Nanobody variants against a ribosomal subunit interface protein

The target was the ribosomal subunit interface protein from the Parcubacteria group. Its site spanned helices rich in acidic residues, an aromatic patch, and neighboring strands and loops.

Target sequence: MKFIIRSSDVKISEDLKDYTEKRIAKLEKFLENVDPDLIEVLVEFARVVGGQKQGEIFEAHINLKIPGKFFRSEVKNENLFSLIDDAKEELEEEIRKFKTKKETLFRRGARSIKKLYGISPLARFRKNK

Starting nanobody (VHH) sequence: EVQLVESGGGLVQPGGSLRLSCTTSTSDLSLYTMGWYRQAPGKQRELVASILENGAVLYADSMKGRFTISRDNARNTVFLEMNNLTTEDTAVYYCNAYRRIRRGYNDNYWGQGTQVTVSS

The predicted pose of the binder on its target:
């Protein structure tokens, strides 16, 4: 699994980087048919503009990309490390939905997943063309 | 509703120590990510330390080595041990309990805060 972790306005500490990589890497077990070297993860941290009176609010946008598909999570929290836990839970749910749809497509004689790879990064997990 | 009660704040000399406690009678805190935050006059509230629901313990960089967060599930209590305090540690310290239920829904509870004052 290959990580790119970046932000323009949040300091990315080594602890945050290590926690992010460790926690998101646990999603590999749900992608057992994918070569881990083909899994790419982009993590972007940001501060929420117009912050809340409760303190600094942080946001994480996470894209997990595999051949023919990507999964996205967008989460907010005052705790940068809780962002990662929340995002992992969202990505895990999206991966499970994808696996269920993939089984359905296979039984119907659906075409190669690589045709889906050309769909916009903003695609909402559509499987038909 | 979770009602968090902080205690252990007070006045201390520079170099001194304090132990903050956070508890509730209305919920099991082991189900939550627990955090200590602080807010100094004129500043935004900031994370000091957190013990996540998965057991990971995390500190803000400036608190490493001086502050220790711990959890005692038998007493339903979360602690913050603060050592080698300086005047820059003067703030109201808040306990937080956080749990994600589902996308867009979470439990997020705050205590009333306890004042810590470090002064000669």
């Amino acid at each position: 699994m290959k990580f790119i972790i970046r932000s323009s306005d949040v300091k990315i500490s080594e602890d945050l980087k290590d926690y992010t990589e460790k926690r998101i890497a646990k999603l590999e077990k749900f992608l057992e048919n994918v070569d881990p070297d083909l899994i790419e993860v982009l993590v972007e941290f940001a501060r929420v503009v117009g912050g809340q009176k409760q303190g600094e609010i942080f946001e994480a946008h996470i894209n997990l990309k595999i051949p023919g598909k990507f999964f996205r999570s967008e989460v907010k929290n005052e705790n940068l490390f809780s962002l990662i836990d929340d995002a992992k839970e969202e990505l895990e749910e999206e991966i499970r939905k994808f696996k269920t749809k993939k089984e359905t497509l296979f039984r119907r004689g659906a075409r190669s997943i690589k045709k889906l790879y050309g769909i916009s990064p903003l695609a909402r997990f559509r499987k038909n063309k | 509703e979770v009602q968090l009660v902080e205690s252990g704040g007070g006045l201390v000399q520079p170099g001194g120590s304090l132990r903050l406690s956070c508890t509730t009678s209305t919920s099991d805190l082991s189900l939550y990510t627990m955090g200590w935050y602080r807010q100094a006059p004129g500043k935004q509230r900031e994370l000091v330390a957190s013990i996540l629901e998965n057991g990971a313990v995390l500190y803000a960089d400036s608190m490493k080595g001086r502050f220790t967060i711990s959890r005692d599930n038998a007493r339903n209590t979360v602690f913050l041990e603060m050592n080698n305090l300086t005047t820059e540690d003067t703030a109201v310290y808040y306990c937080n309990a956080y749990r994600r239920i589902r996308r867009g829904y979470n439990d997020n509870y705050w205590g009333q805060g306890t004042q810590v004052t470090v002064s000669s």

All structures and binding effects were computed, and none was measured. Residues were numbered sequentially along each chain, without an antibody numbering scheme. Each mutant was made from and compared with the parent sequence, the best nanobody up to that point.

1. Arg100Tyr replaced a CDR3 arginine that lay against target Asp86 and formed salt bridges with Glu89 and Glu90. The edit was disfavored by the calculation. The mutant could not be placed reliably, but losing a positive charge beside these carboxylates was a likely cost.

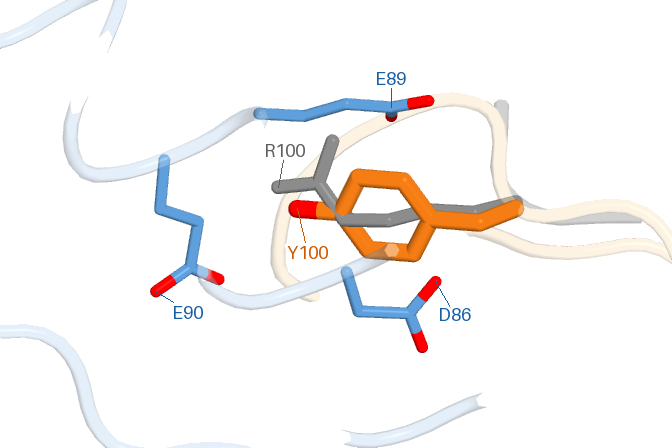
Arg100Tyr overlaid on the parent pose, with the old side chain gray, the new one orange, and target Asp86, Glu89 and Glu90 blue. In every panel, a dashed line is a polar contact in that particular model; the description keeps to bonds found in a majority of the models.

2. Asn54Trp and Arg103Tyr came together. In CDR2, Asn54 had hydrogen-bonded to target Tyr19, while Arg103 in CDR3 had paired with target Glu90 and Glu94. This mutant was expected to be a weaker binder. Its pose was uncertain, and either the added bulk or the lost charge could have been responsible.

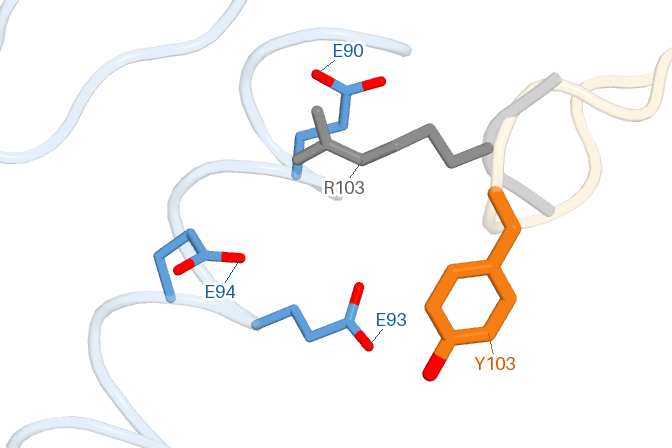
Arg103Tyr overlaid on the parent pose near target Glu90, Glu93 and Glu94.

3. Tyr98Thr shortened a CDR3 residue that rested on target Ser82 and Asp86 and hydrogen-bonded to the latter. The edit was predicted to destabilize the complex. No dependable pose emerged, though threonine was plausibly too short to reach polar partners there.

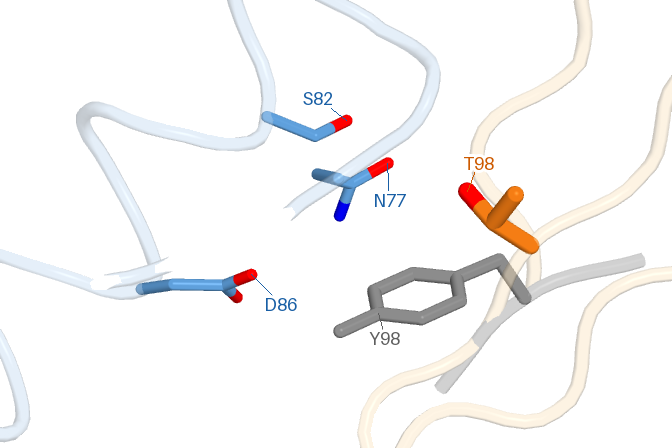
Tyr98Thr with target Asn77, Ser82 and Asp86.

4. Tyr98Gly removed the same ring, and Ile101Leu altered a CDR3 residue with no steady target contact. Together they were expected to hurt. The binding geometry was unresolved; glycine may have left a gap or loosened the loop, but its effect was not isolated.

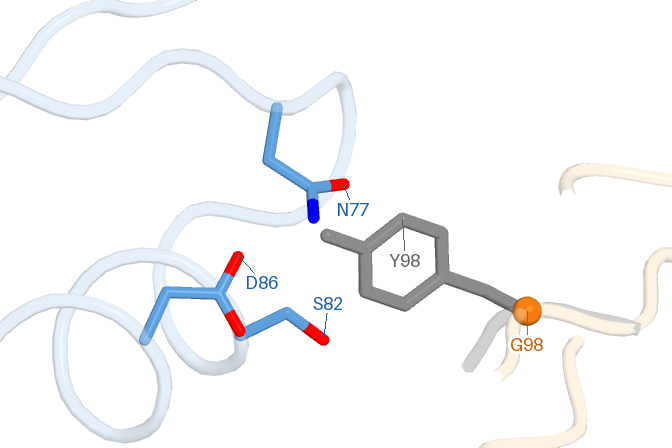
Tyr98Gly overlaid on the parent pose near target Asn77, Ser82 and Asp86.

5. Leu58Phe changed a CDR2 leucine that touched target Phe81. The calculation strongly favored this mutant, which became the parent sequence. Phe58 kept that contact and also reached target Asp15 and Tyr19, suggesting that a broad, flat ring covered the aromatic patch more fully than leucine had.

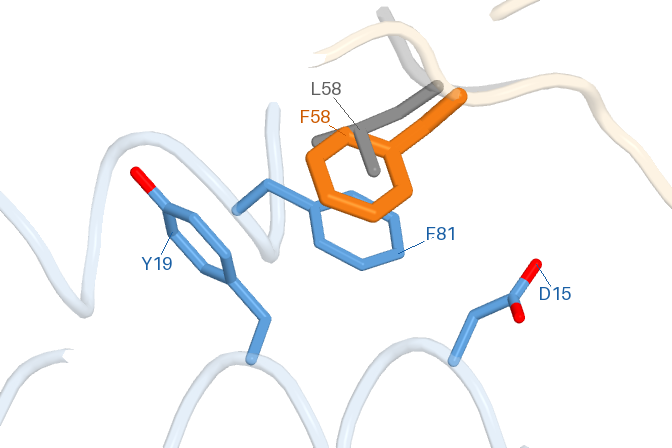
Leu58Phe with target Asp15, Tyr19 and Phe81.

6. Asp28Ile, at a CDR1 position without a steady partner, accompanied Tyr98Gly. In this parent sequence, Tyr98 hydrogen-bonded to target Asn77 as well as Asp86. A much weaker binder was expected. No pose was trustworthy, but the loss of those bonds offered a possible explanation.

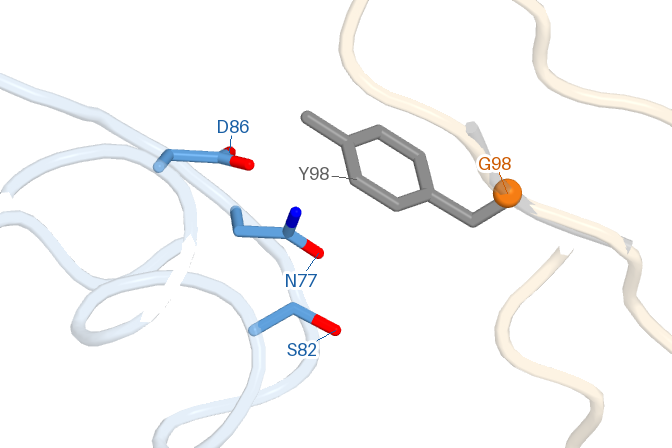
Tyr98Gly superimposed on the parent pose beside target Asn77, Ser82 and Asp86.

7. Asn54Asp and Tyr98Arg put charges in place of neutral residues, the first bonded to target Tyr19 and the second to target Asn77 and Asp86. The pair was predicted to destabilize the complex greatly. New contacts could not be assigned. Aspartate may have been repelled by the acidic site, or arginine may have fitted poorly despite its complementary charge.

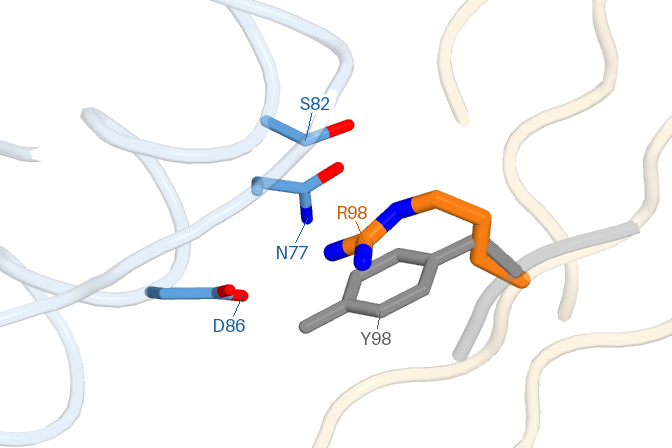
Tyr98Arg overlaid on the parent pose near target Asn77, Ser82 and Asp86.

8. Arg100Tyr was repeated with Phe58 present, where Arg100 formed salt bridges to target Glu89, Glu90 and Glu93. It was strongly disfavored by the calculation. Placement was again uncertain, and a neutral ring presumably could not replace arginine's attraction to this acidic cluster.

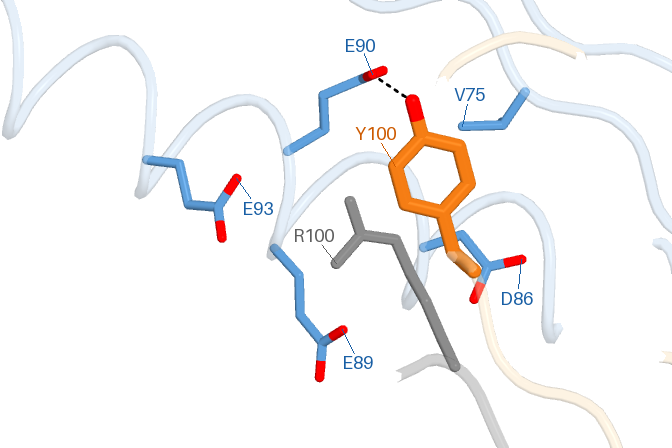
Arg100Tyr with target Val75, Asp86, Glu89, Glu90 and Glu93.

9. Phe58Tyr added a hydroxyl to the ring lying against target Asp15, Tyr19 and Phe81, while Arg103Tyr replaced the partner of target Glu90 and Glu94. The edits were expected to hurt considerably. Without a reliable pose, the possible cost of burying a hydroxyl could not be separated from that of losing salt bridges.

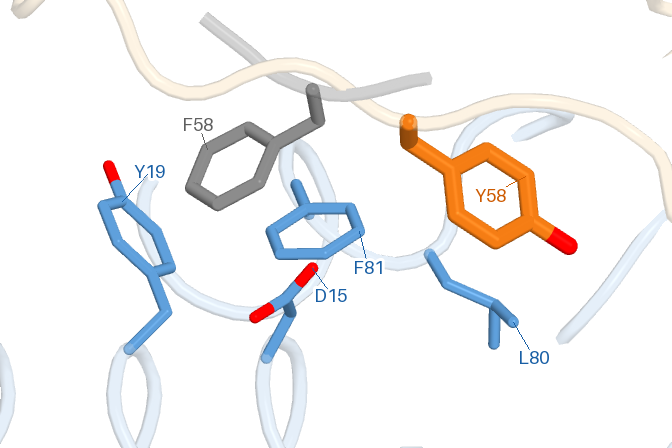
Phe58Tyr with target Asp15, Tyr19, Leu80 and Phe81.

10. Phe58Leu and Tyr98Leu replaced the rings facing the target's aromatic patch and its Asn77, Ser82 and Asp86, respectively. The calculation heavily disfavored the mutant and gave no clear binding geometry. Because Phe58Leu reversed the edit in mutant 5, it probably explained part of the decline.

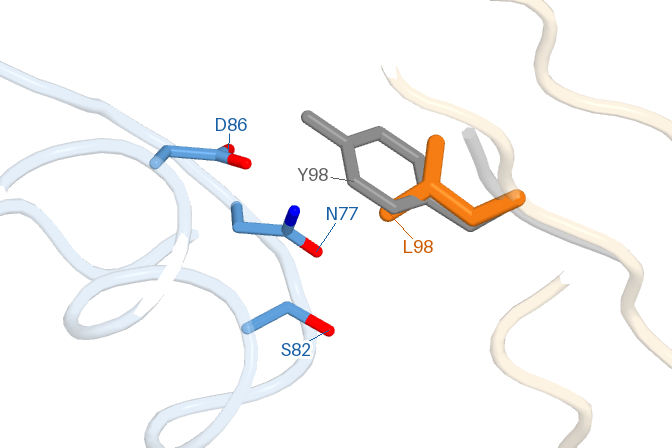
Tyr98Leu overlaid on the parent pose near target Asn77, Ser82 and Asp86.

11. Glu53Arg reversed the charge of a CDR2 residue with no steady contact, and Tyr98Gln replaced the tyrosine bonded to target Asn77 and Asp86. The combination was predicted to stabilize the complex, and both edits were carried forward. Arg53 formed a salt bridge with target Glu89, Gln98 kept the bond to target Asn77, and binder Asn106 gained one to target Asp86. Better charge matching and redistributed hydrogen bonds may both have contributed.

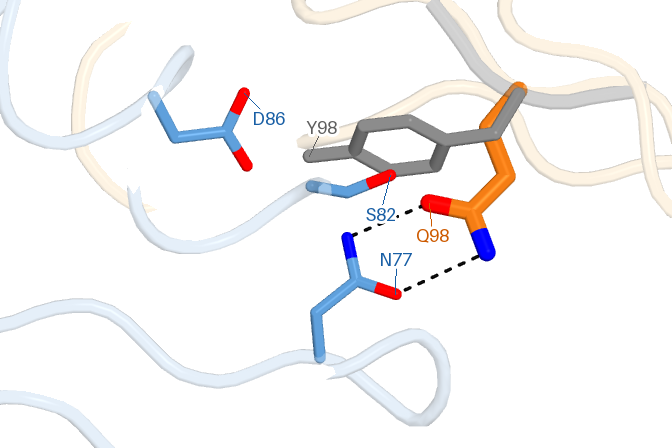
Tyr98Gln with target Asn77, Ser82 and Asp86.

12. Leu52Thr and Phe58Gln introduced polar groups at CDR2 positions that both touched target Tyr19 and Phe81. This mutant was expected to be a far weaker binder. Thr52 only grazed target Tyr19 and Asp85, and Gln58 retained just target Phe81. Poorer hydrophobic coverage of the patch was the likely reason.

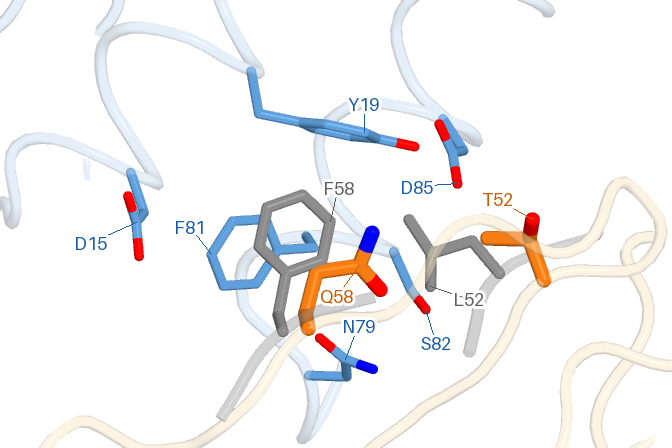
Leu52Thr and Phe58Gln with target residues including Asp15, Tyr19, Phe81 and Asp85.

13. Leu52Phe enlarged the leucine beside target Tyr19 and Phe81. The edit was expected to hurt. Phe52 lay against target Phe81, Ser82 and Asp85 but no longer Tyr19, suggesting that the rigid ring had settled on a more polar, less suitable surface.

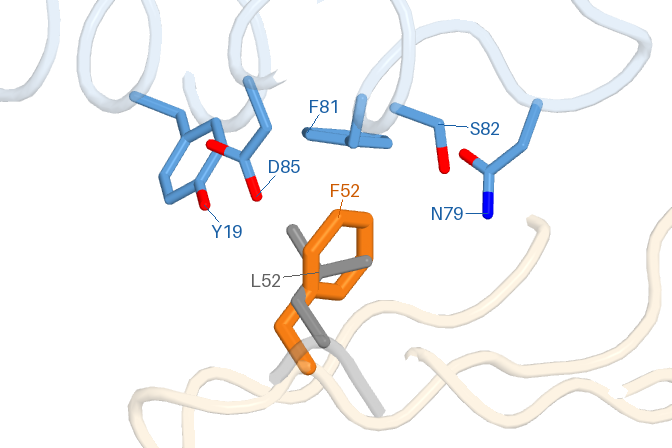
Leu52Phe with target Tyr19, Asn79, Phe81, Ser82 and Asp85.

14. Gln98Met replaced the amide bonded to target Asn77, and Arg100Lys changed the partner of target Glu89, Glu90 and Glu93. The calculation disfavored the pair. Met98 touched target Asn77 without a hydrogen bond, Lys100 kept a salt bridge only to target Glu90, and binder Asn106 lost its bond to target Asp86. These losses apparently outweighed gains elsewhere, including a bond from binder Asn108 to target Glu78.

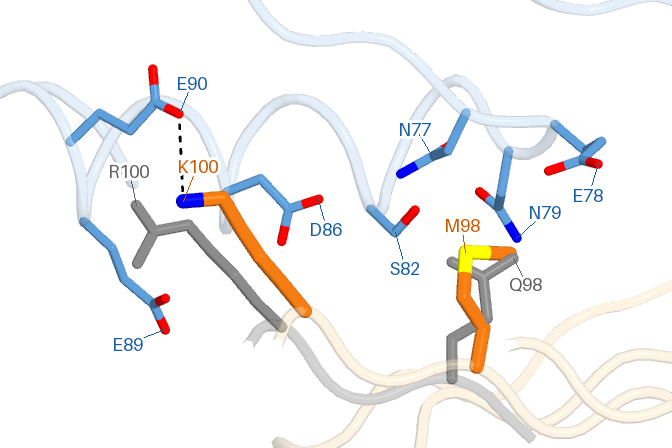
Gln98Met and Arg100Lys with target residues including Asn77, Asp86, Glu89 and Glu90.

15. Gln98Gly and Asn106Leu replaced the CDR3 amides bonded to target Asn77 and Asp86. A large destabilization of the complex was predicted. Neither new residue held a steady contact, and binder Arg45 lost its salt bridge to target Glu78. New hydrogen bonds elsewhere, such as binder Thr33 to target Ser82, seemed insufficient to compensate.

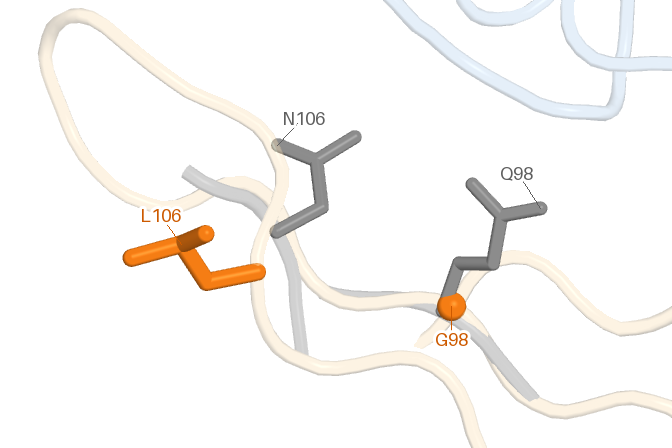
Gln98Gly and Asn106Leu, with the parent nanobody overlaid on the mutant's pose.

16. Leu52Asp changed the leucine against target Tyr19 and Phe81, while Arg53His replaced the partner of target Glu89. The mutant was strongly disfavored by the calculation and could not be positioned with confidence. A carboxylate probably suited the aromatic patch poorly, and a mostly neutral histidine may have failed to maintain the salt bridge.

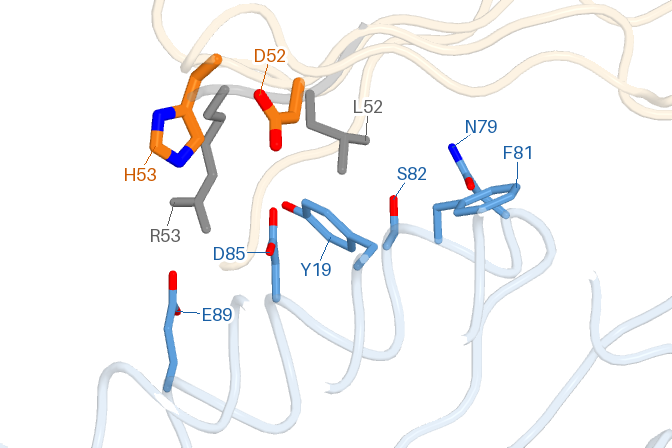
Leu52Asp and Arg53His overlaid on the parent pose near target Tyr19, Phe81, Asp85 and Glu89.

17. Leu52Met varied the same neighbor of target Tyr19 and Phe81, alongside Val57Ile at a CDR2 position without steady contact. The mutant was expected to be a stronger binder, and both edits were kept. Met52 retained the aromatic contacts and added target Ser82, perhaps through its flexibility. Ile57 found no steady partner, though an indirect contribution remained possible. Binder Tyr37 and Asn54 lost their contacts with target Glu78 and Tyr19, respectively, as they had in mutants 12 and 13, so those losses alone did not explain the outcomes.

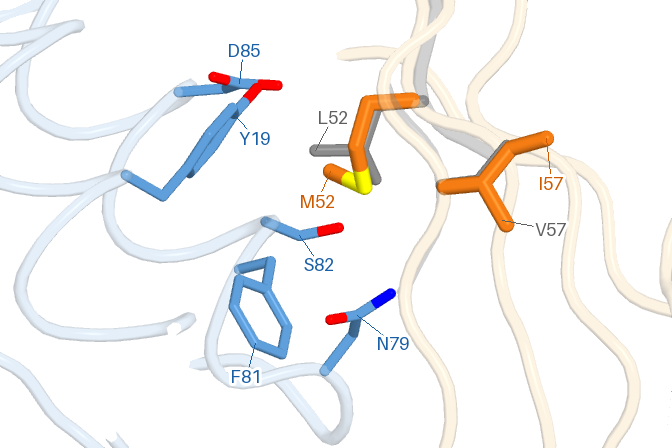
Leu52Met and Val57Ile with target Tyr19, Asn79, Phe81, Ser82 and Asp85.

The best design overall was mutant 17, carrying Leu52Met, Glu53Arg, Val57Ile, Leu58Phe and Tyr98Gln. The calculation strongly favored it over the start.

Final sequence: EVQLVESGGGLVQPGGSLRLSCTTSTSDLSLYTMGWYRQAPGKQRELVASIMRNGAIFYADSMKGRFTISRDNARNTVFLEMNNLTTEDTAVYYCNAQRRIRRGYNDNYWGQGTQVTVSS

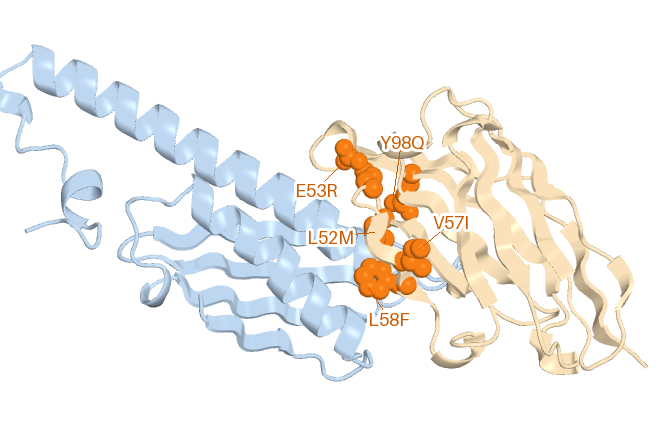
The final complex, with the target pale blue, the binder pale orange, and side chains differing from the start as orange spheres.

The predictions favored a binder that covered target Tyr19 and Phe81 with hydrophobic CDR2 side chains: phenylalanine at 58, the only gain isolated to one edit, and methionine (with Ile57) or leucine at 52. They favored arginines at binder positions 53, 100 and 103 opposite the acidic helix, and hydrogen-bonding residues at 98 and 106 able to reach target Asn77 and Asp86. Binder Ser50 bonded to target Asn79, while framework Arg45, Asp61 and Lys64 paired with target Glu78, Lys11 and Asp15, although these positions were never varied. Single edits argued against phenylalanine at 52, threonine at 98 and tyrosine at 100. Less directly, paired edits argued against polar residues at 52 and 58, replacing the arginines, and removing the hydrogen-bonding groups at 98 and 106.